A serine at the end of a short helix sat in the middle of the binding site on this target, a fasciclin domain-containing protein from Pontibacter. In the starting model, a glutamine, a tyrosine and a phenylalanine from a 63-residue, three-helix minibinder all gathered around it.

Target sequence: MLFNIMKLLYQKLYANIAIIVLLLVYLQPVQAQEMALVPKERMTLMQYVMQERPVLAGLITKAGLTPMLSDKELYTVLAPPEAELTALQQLAPARLRAVISNHILKGAYLEKDLKDGSTVETVAQTKLNIFRKKDHTLVDGVRIESANTQVENGVLHGLSGKLTLE

Starting binder sequence: SEKKQKKQIAFSLAQSAYKLAKENGNDKADEAFTAFNIYLVGVDDDEEKMKEALEEFIEVLSQ

Co-folded model of the target and the binder:
């Protein structure tokens, strides 16, 4: 009893100290911070989206999905073009969550893992039909334009357009 | 730009803190991280506001 309680308190102290040290790094000049940038393979999906797809990042955040894409669980993000996402910025968070969740698969699916004629399930618990053509893949009729961006906790595929909620 | 990069760095630091808090069983980590990110996306490129938001987030995780 006492030993386990002391171990728990000790672990909490270390966590708080480490978190405070991270804050001190933020106080440094930007030039020093730039040297600490993370290579793509060690980024989370959320870090990658924040860097490369700012409109999508804002939508994911408004939808309350940032923790999900920032943890160790594997996901696949099907990212529409940024221009197609701007109209979604007006949606209420609950509605946006439904739309964005329809673009996220549980598990890491490289394009080769998307088998012709199969279905895959989204985080929204909808099913997307996969069709393989000679030189591209369709997800519910939407073409994958840039495939197989791999990061620490999953994969991102760029789509030619938005997926429709059913 | 330096200000756009500052927002990305603030997010990366907050995410590292979030992952550490989750590993140590902090039950407030998901809610606190979500609130921080909603604020960070909506804030201008105001470095002082980003710093204050990060400090508040760290304080919540340290409780």
């Amino acid at each position: 009893m006492l030993f386990n309680i002391m171990k728990l308190l000790y672990q909490k102290l270390y966590a708080n100290i480490a978190i405070i040290v991270l804050l001190l790094v933020y106080l440094q000049p930007v030039q020093a911070q730039e040297m600490a940038l993370v290579p793509k393979e060690r980024m989370t999906l959320m870090q990658y989206v924040m860097q490369e797809r700012p409109v999508l990042a804002g939508l994911i955040t408004k939808a309350g999905l940032t923790p999900m894409l920032s943890d160790k669980e594997l996901y696949t993000v099907l990212a529409p073009p940024e221009a197609e996402l701007t109209a979604l910025q007006q949606l209420a968070p609950a509605r946006l969550r439904a739309v964005i969740s329809n673009h996220i698969l549980k598990g890491a699916y490289l394009e080769k893992d998307l088998k012709d004629g199969s279905t895959v399930e989204t985080v929204a618990q909808t099913k997307l039909n996969i069709f393989r053509k000679k030189d591209h893949t369709l997800v519910d009729g939407v073409r994958i334009e840039s495939a197989n961006t791999q990061v620490e906790n999953g994969v991102l595929h760029g789509l030619s357009g938005k997926l429709t909620l059913e | 730009s330096e200000k756009k990069q500052k927002k990305q760095i603030a997010f990366s630091l907050a995410q590292s803190a979030y992952k550490l808090a989750k590993e140590n069983g902090n039950d407030k980590a998901d809610e606190a991280f979500t609130a921080f990110n909603i604020y960070l996306v909506g804030v201008d490129d105001d470095e002082e506001k980003m710093k204050e938001a990060l400090e508040e987030f760290i304080e919540v995780l340290s409780q």

Every structure here, and every verdict on whether binding rose, fell or held, came from computation rather than measurement. A script made each mutant from the best design so far, called the template.

## Mutant 1: D30Q

Asp30, on the binder's second helix, only grazed the target's Pro67. Modelled in the complex, the D30Q mutant was seemingly a stronger binder, and it became the template. Gln30 rested against Pro67, probably helped by its longer, neutral side chain. The binder's Tyr18 and Lys22 also gained a hydrogen bond and a salt bridge, respectively, to target Asp71, while its Lys19 lost a salt bridge to target Glu152.

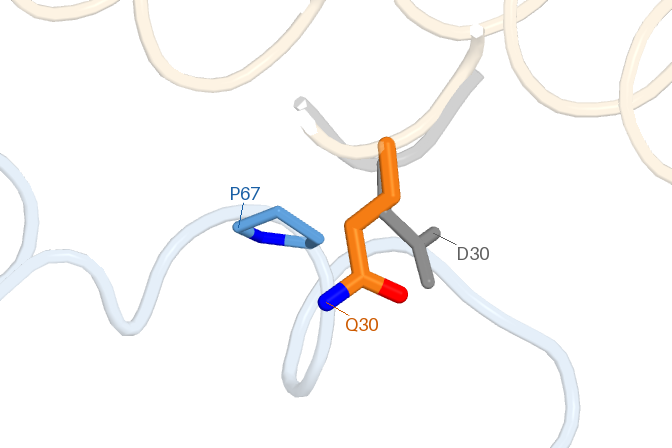
D30Q beside target Pro67, with the old side chain in gray, the new one in orange and the target in blue. The close-ups each come from a single predicted structure, whose polar contacts are dashed; the discussion ignores those that don't recur across predictions.

## Mutant 2: V41S

Further along that helix, Val41 leaned on target Thr61. Judged against the template, V41S was predicted to bind far more weakly. No reliable pose emerged, suggesting that a small, polar serine could not replace valine's nonpolar packing.

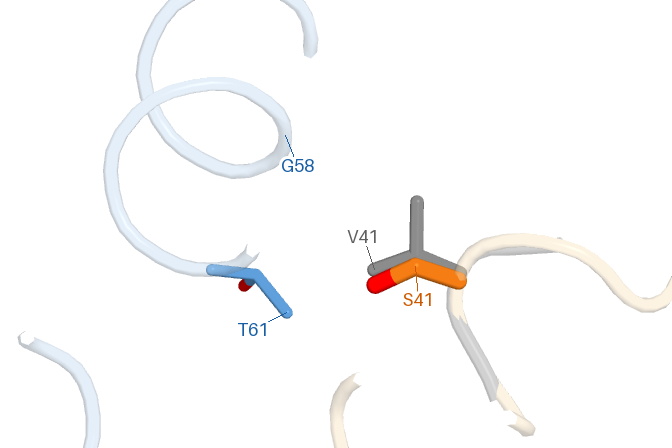
V41S laid onto the template's pose, near target Gly58 and Thr61.

## Mutant 3: Y18W

Y18W replaced the first-helix tyrosine that hydrogen-bonded to target Asp71. The predicted outcome for binding was an improvement, and the mutation was kept. Trp18 lay across the target's Pro67, Ser70 and Asp71, and binder Lys19 gained a hydrogen bond to the Ser70 backbone. The broad indole ring plausibly covered enough surface to repay the loss of tyrosine's bond.

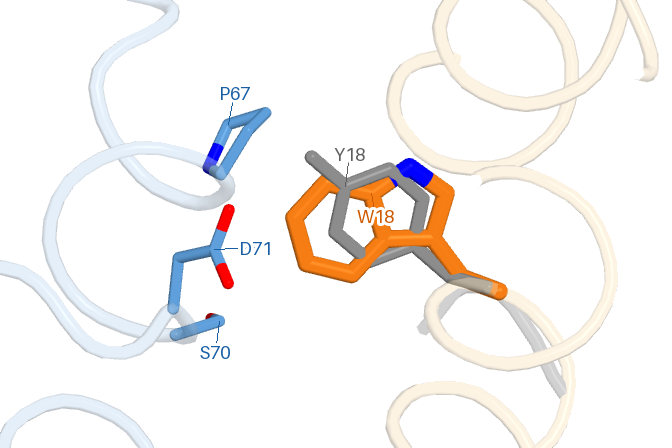
Y18W with target Pro67, Ser70 and Asp71.

## Mutant 4: Q15H

Gln15, on the binder's first helix, hydrogen-bonded to target Thr44 and Gln47 and touched Ser70. The modelled Q15H mutant appeared to be a much weaker binder. It could not be placed with confidence, perhaps because a rigid ring could not reach the partners that flexible glutamine had.

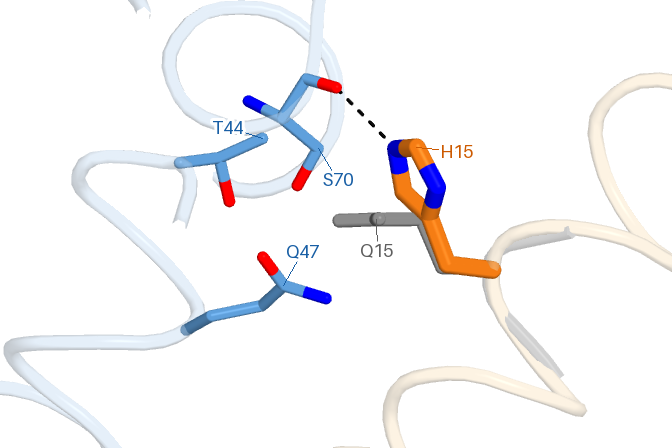
Q15H with target Thr44, Gln47 and Ser70.

## Mutant 5: W18Y/K19D

Binder Trp18 covered the target's Pro67 patch, and Lys19 bonded to the backbone of target Ser70. Relative to the template, W18Y/K19D greatly diminished predicted binding and left no dependable pose. Tyrosine had already worked at position 18, which pointed to Asp19. A short acid may have been repelled by the target's Asp71 and Glu152.

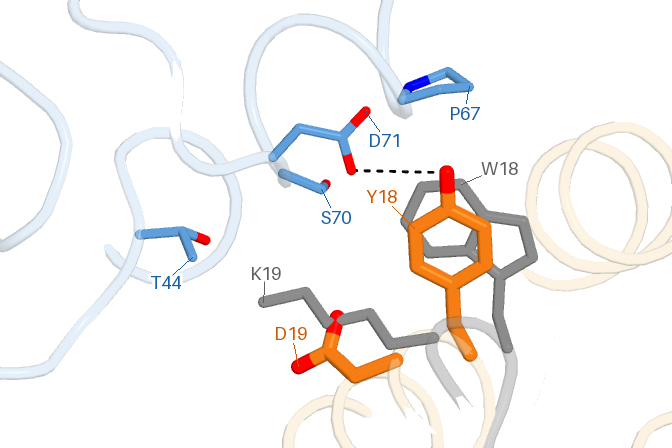
W18Y/K19D with target Thr44, Pro67, Ser70 and Asp71.

## Mutant 6: F33Y/I58Y

F33Y/I58Y altered second-helix Phe33, which sat on target Thr66, Pro67 and Ser70, and third-helix Ile58, which met target Ile19 and Ile20. The computed result was a steep decline in binding. Tyr33 added a hydrogen bond to Ser70, but Tyr58 lost Ile20, and the binder's Ala17 and Leu20 came away from Ile19. Either larger side chain could have disturbed the fit.

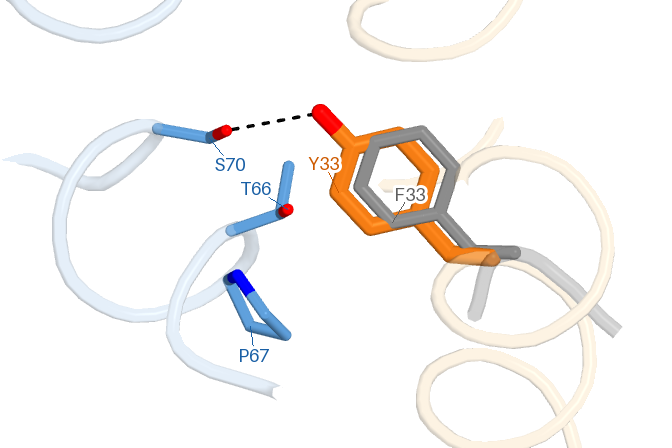
F33Y with target Thr66, Pro67 and Ser70.

## Mutant 7: S62V

Near the binder's C-terminus, Ser62 hydrogen-bonded through its backbone to target Asn16. In the model, S62V seemed about as good a binder, so the template stayed. Valine kept that bond and added packing against the target's Asn16, Ile19 and Ile20, but these extra contacts brought no evident advantage.

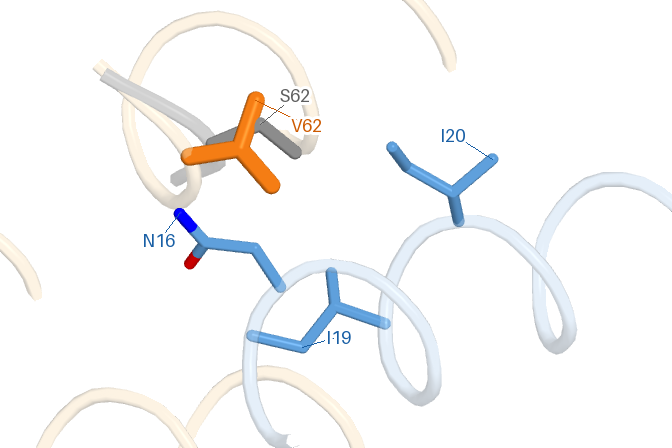
S62V with target Asn16, Ile19 and Ile20.

## Mutant 8: F33Q

F33Q removed the binder's ring from target Thr66, Pro67 and Ser70. Compared with the template, it was expected to weaken binding sharply. No convincing complex formed, which suggested that this patch needed phenylalanine's flat, nonpolar face, a common partner for proline.

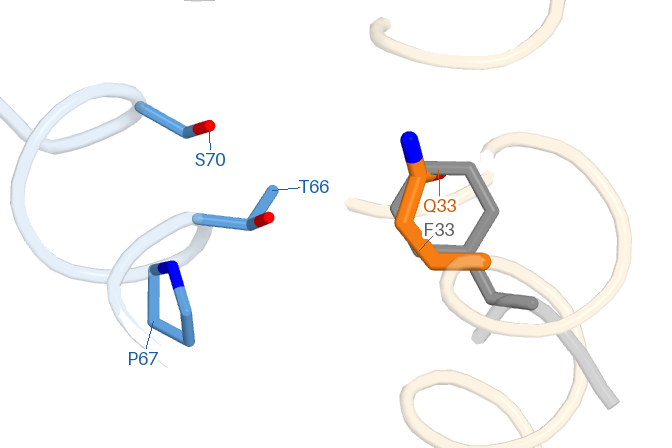
F33Q with target Thr66, Pro67 and Ser70.

## Mutant 9: E2R

E2R reversed a charge at the start of the binder's first helix, where Glu2 touched target Val30. The outcome was a large drop in predicted binding, with no trustworthy pose. That modest contact did not explain so large an effect.

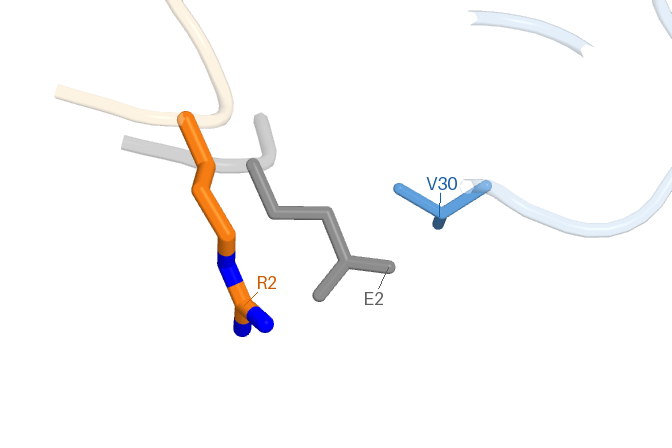
E2R laid onto the template's pose, beside target Val30.

## Mutant 10: E55A

Glu55, on the binder's third helix, lay against target Leu23. The E55A mutant, modelled with the target, seemed essentially no different as a binder and was not kept. Alanine still reached Leu23, so the acidic group was apparently dispensable.

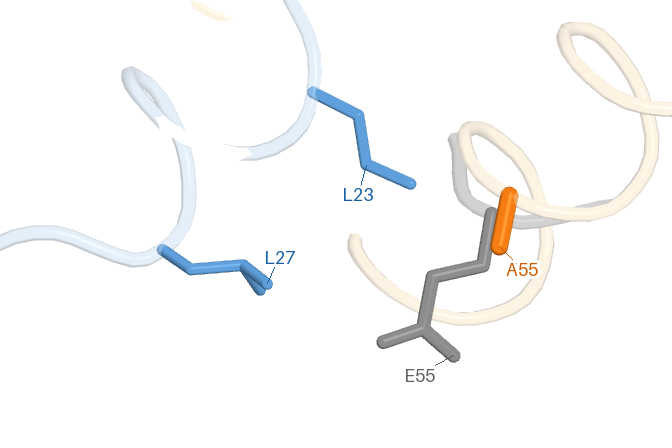
E55A with target Leu23 and Leu27.

## Mutant 11: L13V/N24L

On the binder's first helix, Leu13 nestled among target Leu22, Val25 and Tyr26, while Asn24 touched target Ala15. Against the template, L13V/N24L conferred much poorer computed binding, and the pose became uncertain. Valine is shorter than leucine and less comfortable in a helix, a plausible cause, although Leu24 may have contributed.

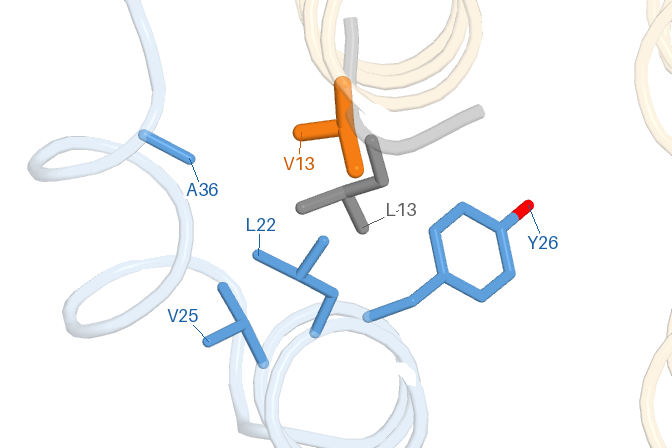
L13V laid onto the template's pose, near target Leu22, Val25 and Tyr26.

## Mutant 12: I9T/F11K

I9T/F11K made two first-helix positions polar. Ile9 had contacted target Tyr26, Gln33 and Leu37, and Phe11 had contacted target Met46, Gln47, Met50 and Thr66. The predicted effect on binding was a severe decline, without a reliable pose. Putting a charge against methionines was probably costly, though the loss of isoleucine could also have mattered.

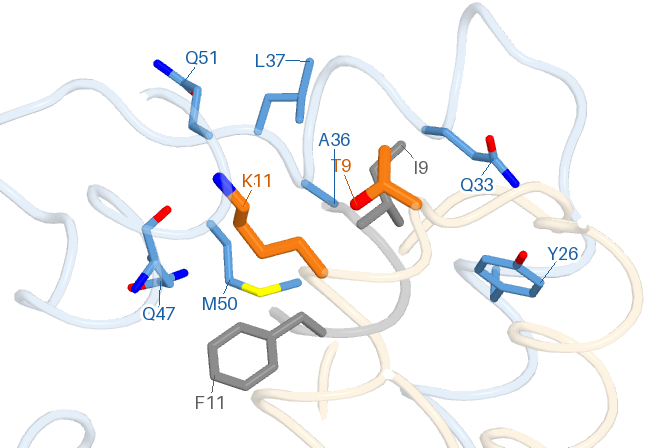
I9T/F11K laid onto the template's pose, with target residues including Tyr26, Gln33, Gln47 and Met50.

## Mutant 13: N24Y

The binder's Asn24, next to target Ala15, was now changed alone. The modelled N24Y mutant looked like a weaker binder. Tyr24 touched target Gln11 instead, and binder Ser62 lost its hydrogen bond to target Asn16. The bulky ring may have nudged this stretch of the target aside.

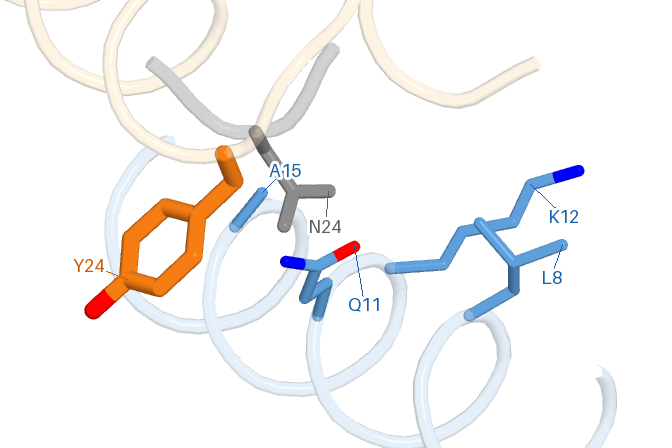
N24Y with target Leu8, Gln11, Lys12 and Ala15.

## Mutant 14: A17V/E23K

On the first helix, Ala17 sat against target Ile19, and Glu23 just brushed target Lys72. Judged against the template, A17V/E23K was predicted to reduce binding greatly. Val17 additionally reached target Leu22, Lys23 found no steady partner, and the binder's Leu20, Phe33 and Glu55 each lost packing. Crowding by valine and repulsion between the lysines were both possible causes.

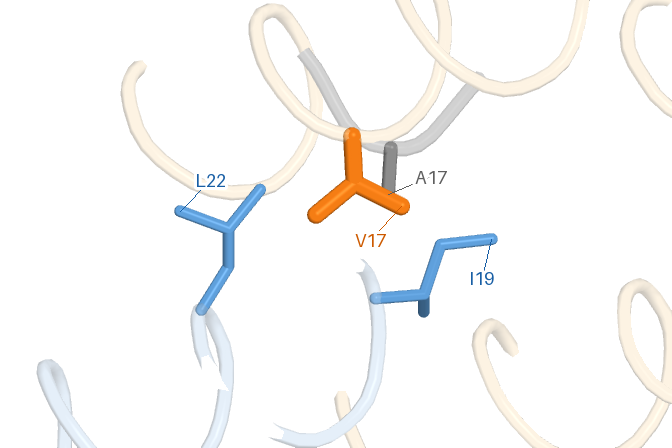
A17V with target Ile19 and Leu22.

## Mutant 15: Q15E/K19R

Q15E/K19R changed the binder's Gln15, hydrogen-bonded to target Thr44 and Gln47, and its Lys19, bonded to the backbone of target Ser70. The computed outcome for binding was a large improvement, and this became the template.

Glu15 kept glutamine's hydrogen-bond partners and added Ser70, while Arg19 formed a salt bridge with target Glu152. The pose shifted too, bringing binder Leu20 onto target Tyr14 and binder Val41 onto target Ala57. A carboxylate accepts hydrogen bonds well from hydroxyls, and arginine has a long reach, so both mutations may have helped. Neither was tested alone.

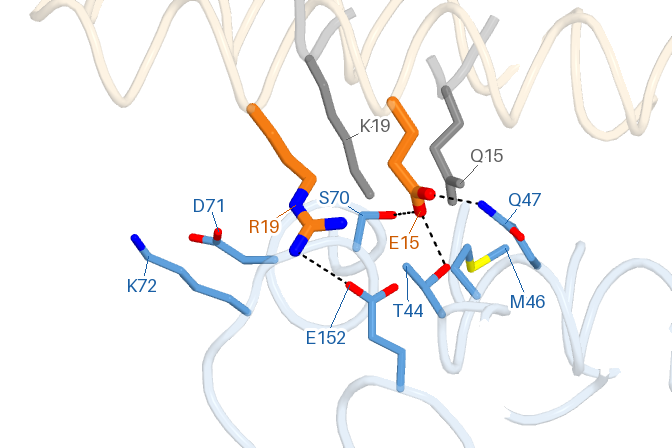
Q15E/K19R with target residues including Thr44, Gln47, Ser70 and Glu152.

## Mutant 16: F11T/Q63M

Binder Phe11 now rested on target Met46, Gln47 and Met50, whereas the binder's terminal Gln63 had no lasting contact. Modelled in the complex, F11T/Q63M was seemingly a far weaker binder, with no settled pose. Loss of the ring was the likelier cause, as both mutants lacking it fared badly, though each carried a second mutation.

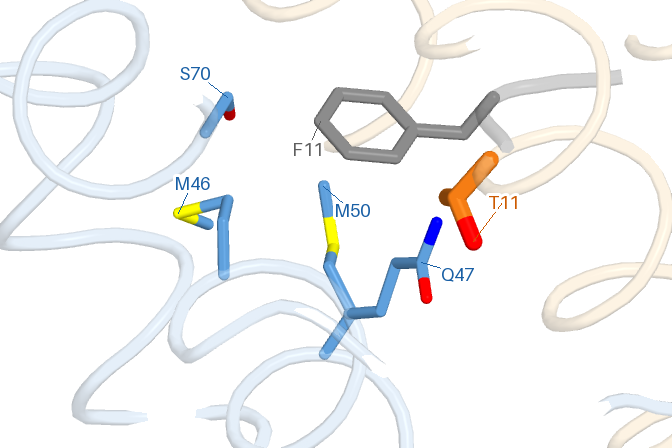
F11T with target Met46, Gln47, Met50 and Ser70.

## Mutant 17: I38Y

Ile38, on the binder's second helix, touched target Thr61. Relative to the template, I38Y diminished predicted binding. Tyr38 kept that contact and reached target Lys62, but binder Phe33 slipped off target Pro67. The larger ring may have gained at the edge of the site at the centre's expense.

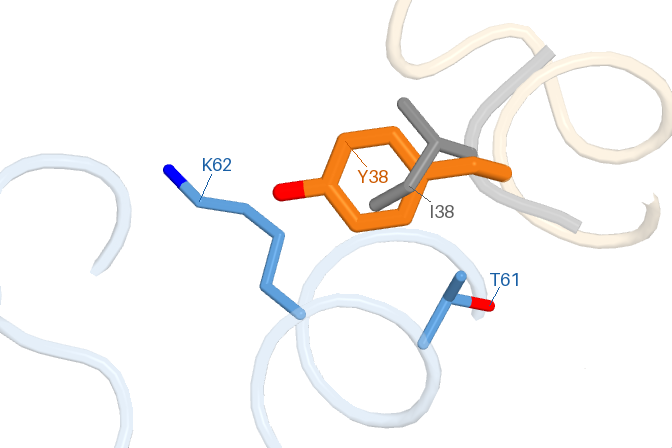
I38Y with target Thr61 and Lys62.

## What the target wanted

The best design was mutant 15, which carried Q15E/Y18W/K19R/D30Q. It had a confidently modelled interface and was predicted to bind far better than the starting design.

Final binder sequence: SEKKQKKQIAFSLAESAWRLAKENGNDKAQEAFTAFNIYLVGVDDDEEKMKEALEEFIEVLSQ

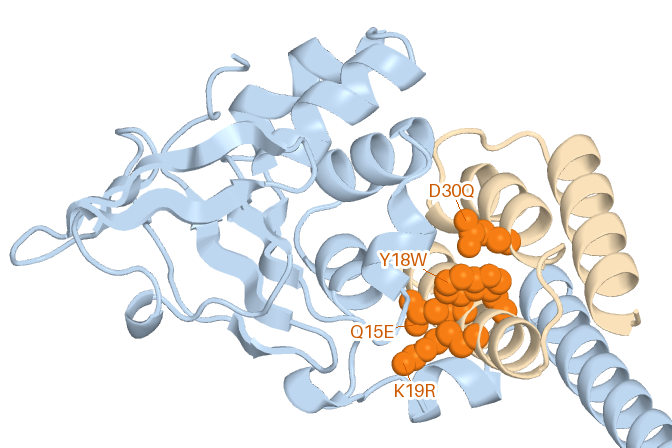
The final complex, with the target in pale blue, the binder in pale orange and side chains that differ from the start as orange spheres.

The predictions favored a binder centred on the target's Ser70 and Pro67, covering them with tryptophan at position 18 and phenylalanine at 33, with glutamine at 30 alongside. They also favored, as a pair, glutamate at 15 to accept hydrogen bonds from target Thr44, Gln47 and Ser70, and arginine at 19 to meet target Glu152. The binder's Lys22 and Glu23 completed this charged rim opposite target Asp71 and Lys72. Nonpolar support came from binder Phe11 on the target's methionines, Ile38 and Val41 around target Thr61, and probably binder Leu13.

The models argued against swapping the binder's Phe33, Val41 and probably Phe11 for polar residues. They also disfavored histidine at 15, aspartate at 19, arginine at 2, and tyrosine at 24 or 38. Single mutations at binder positions 55 and 62 made little difference, and added contacts alone were a poor guide: the predicted gains all came from refining shape and charge around the target's central serine.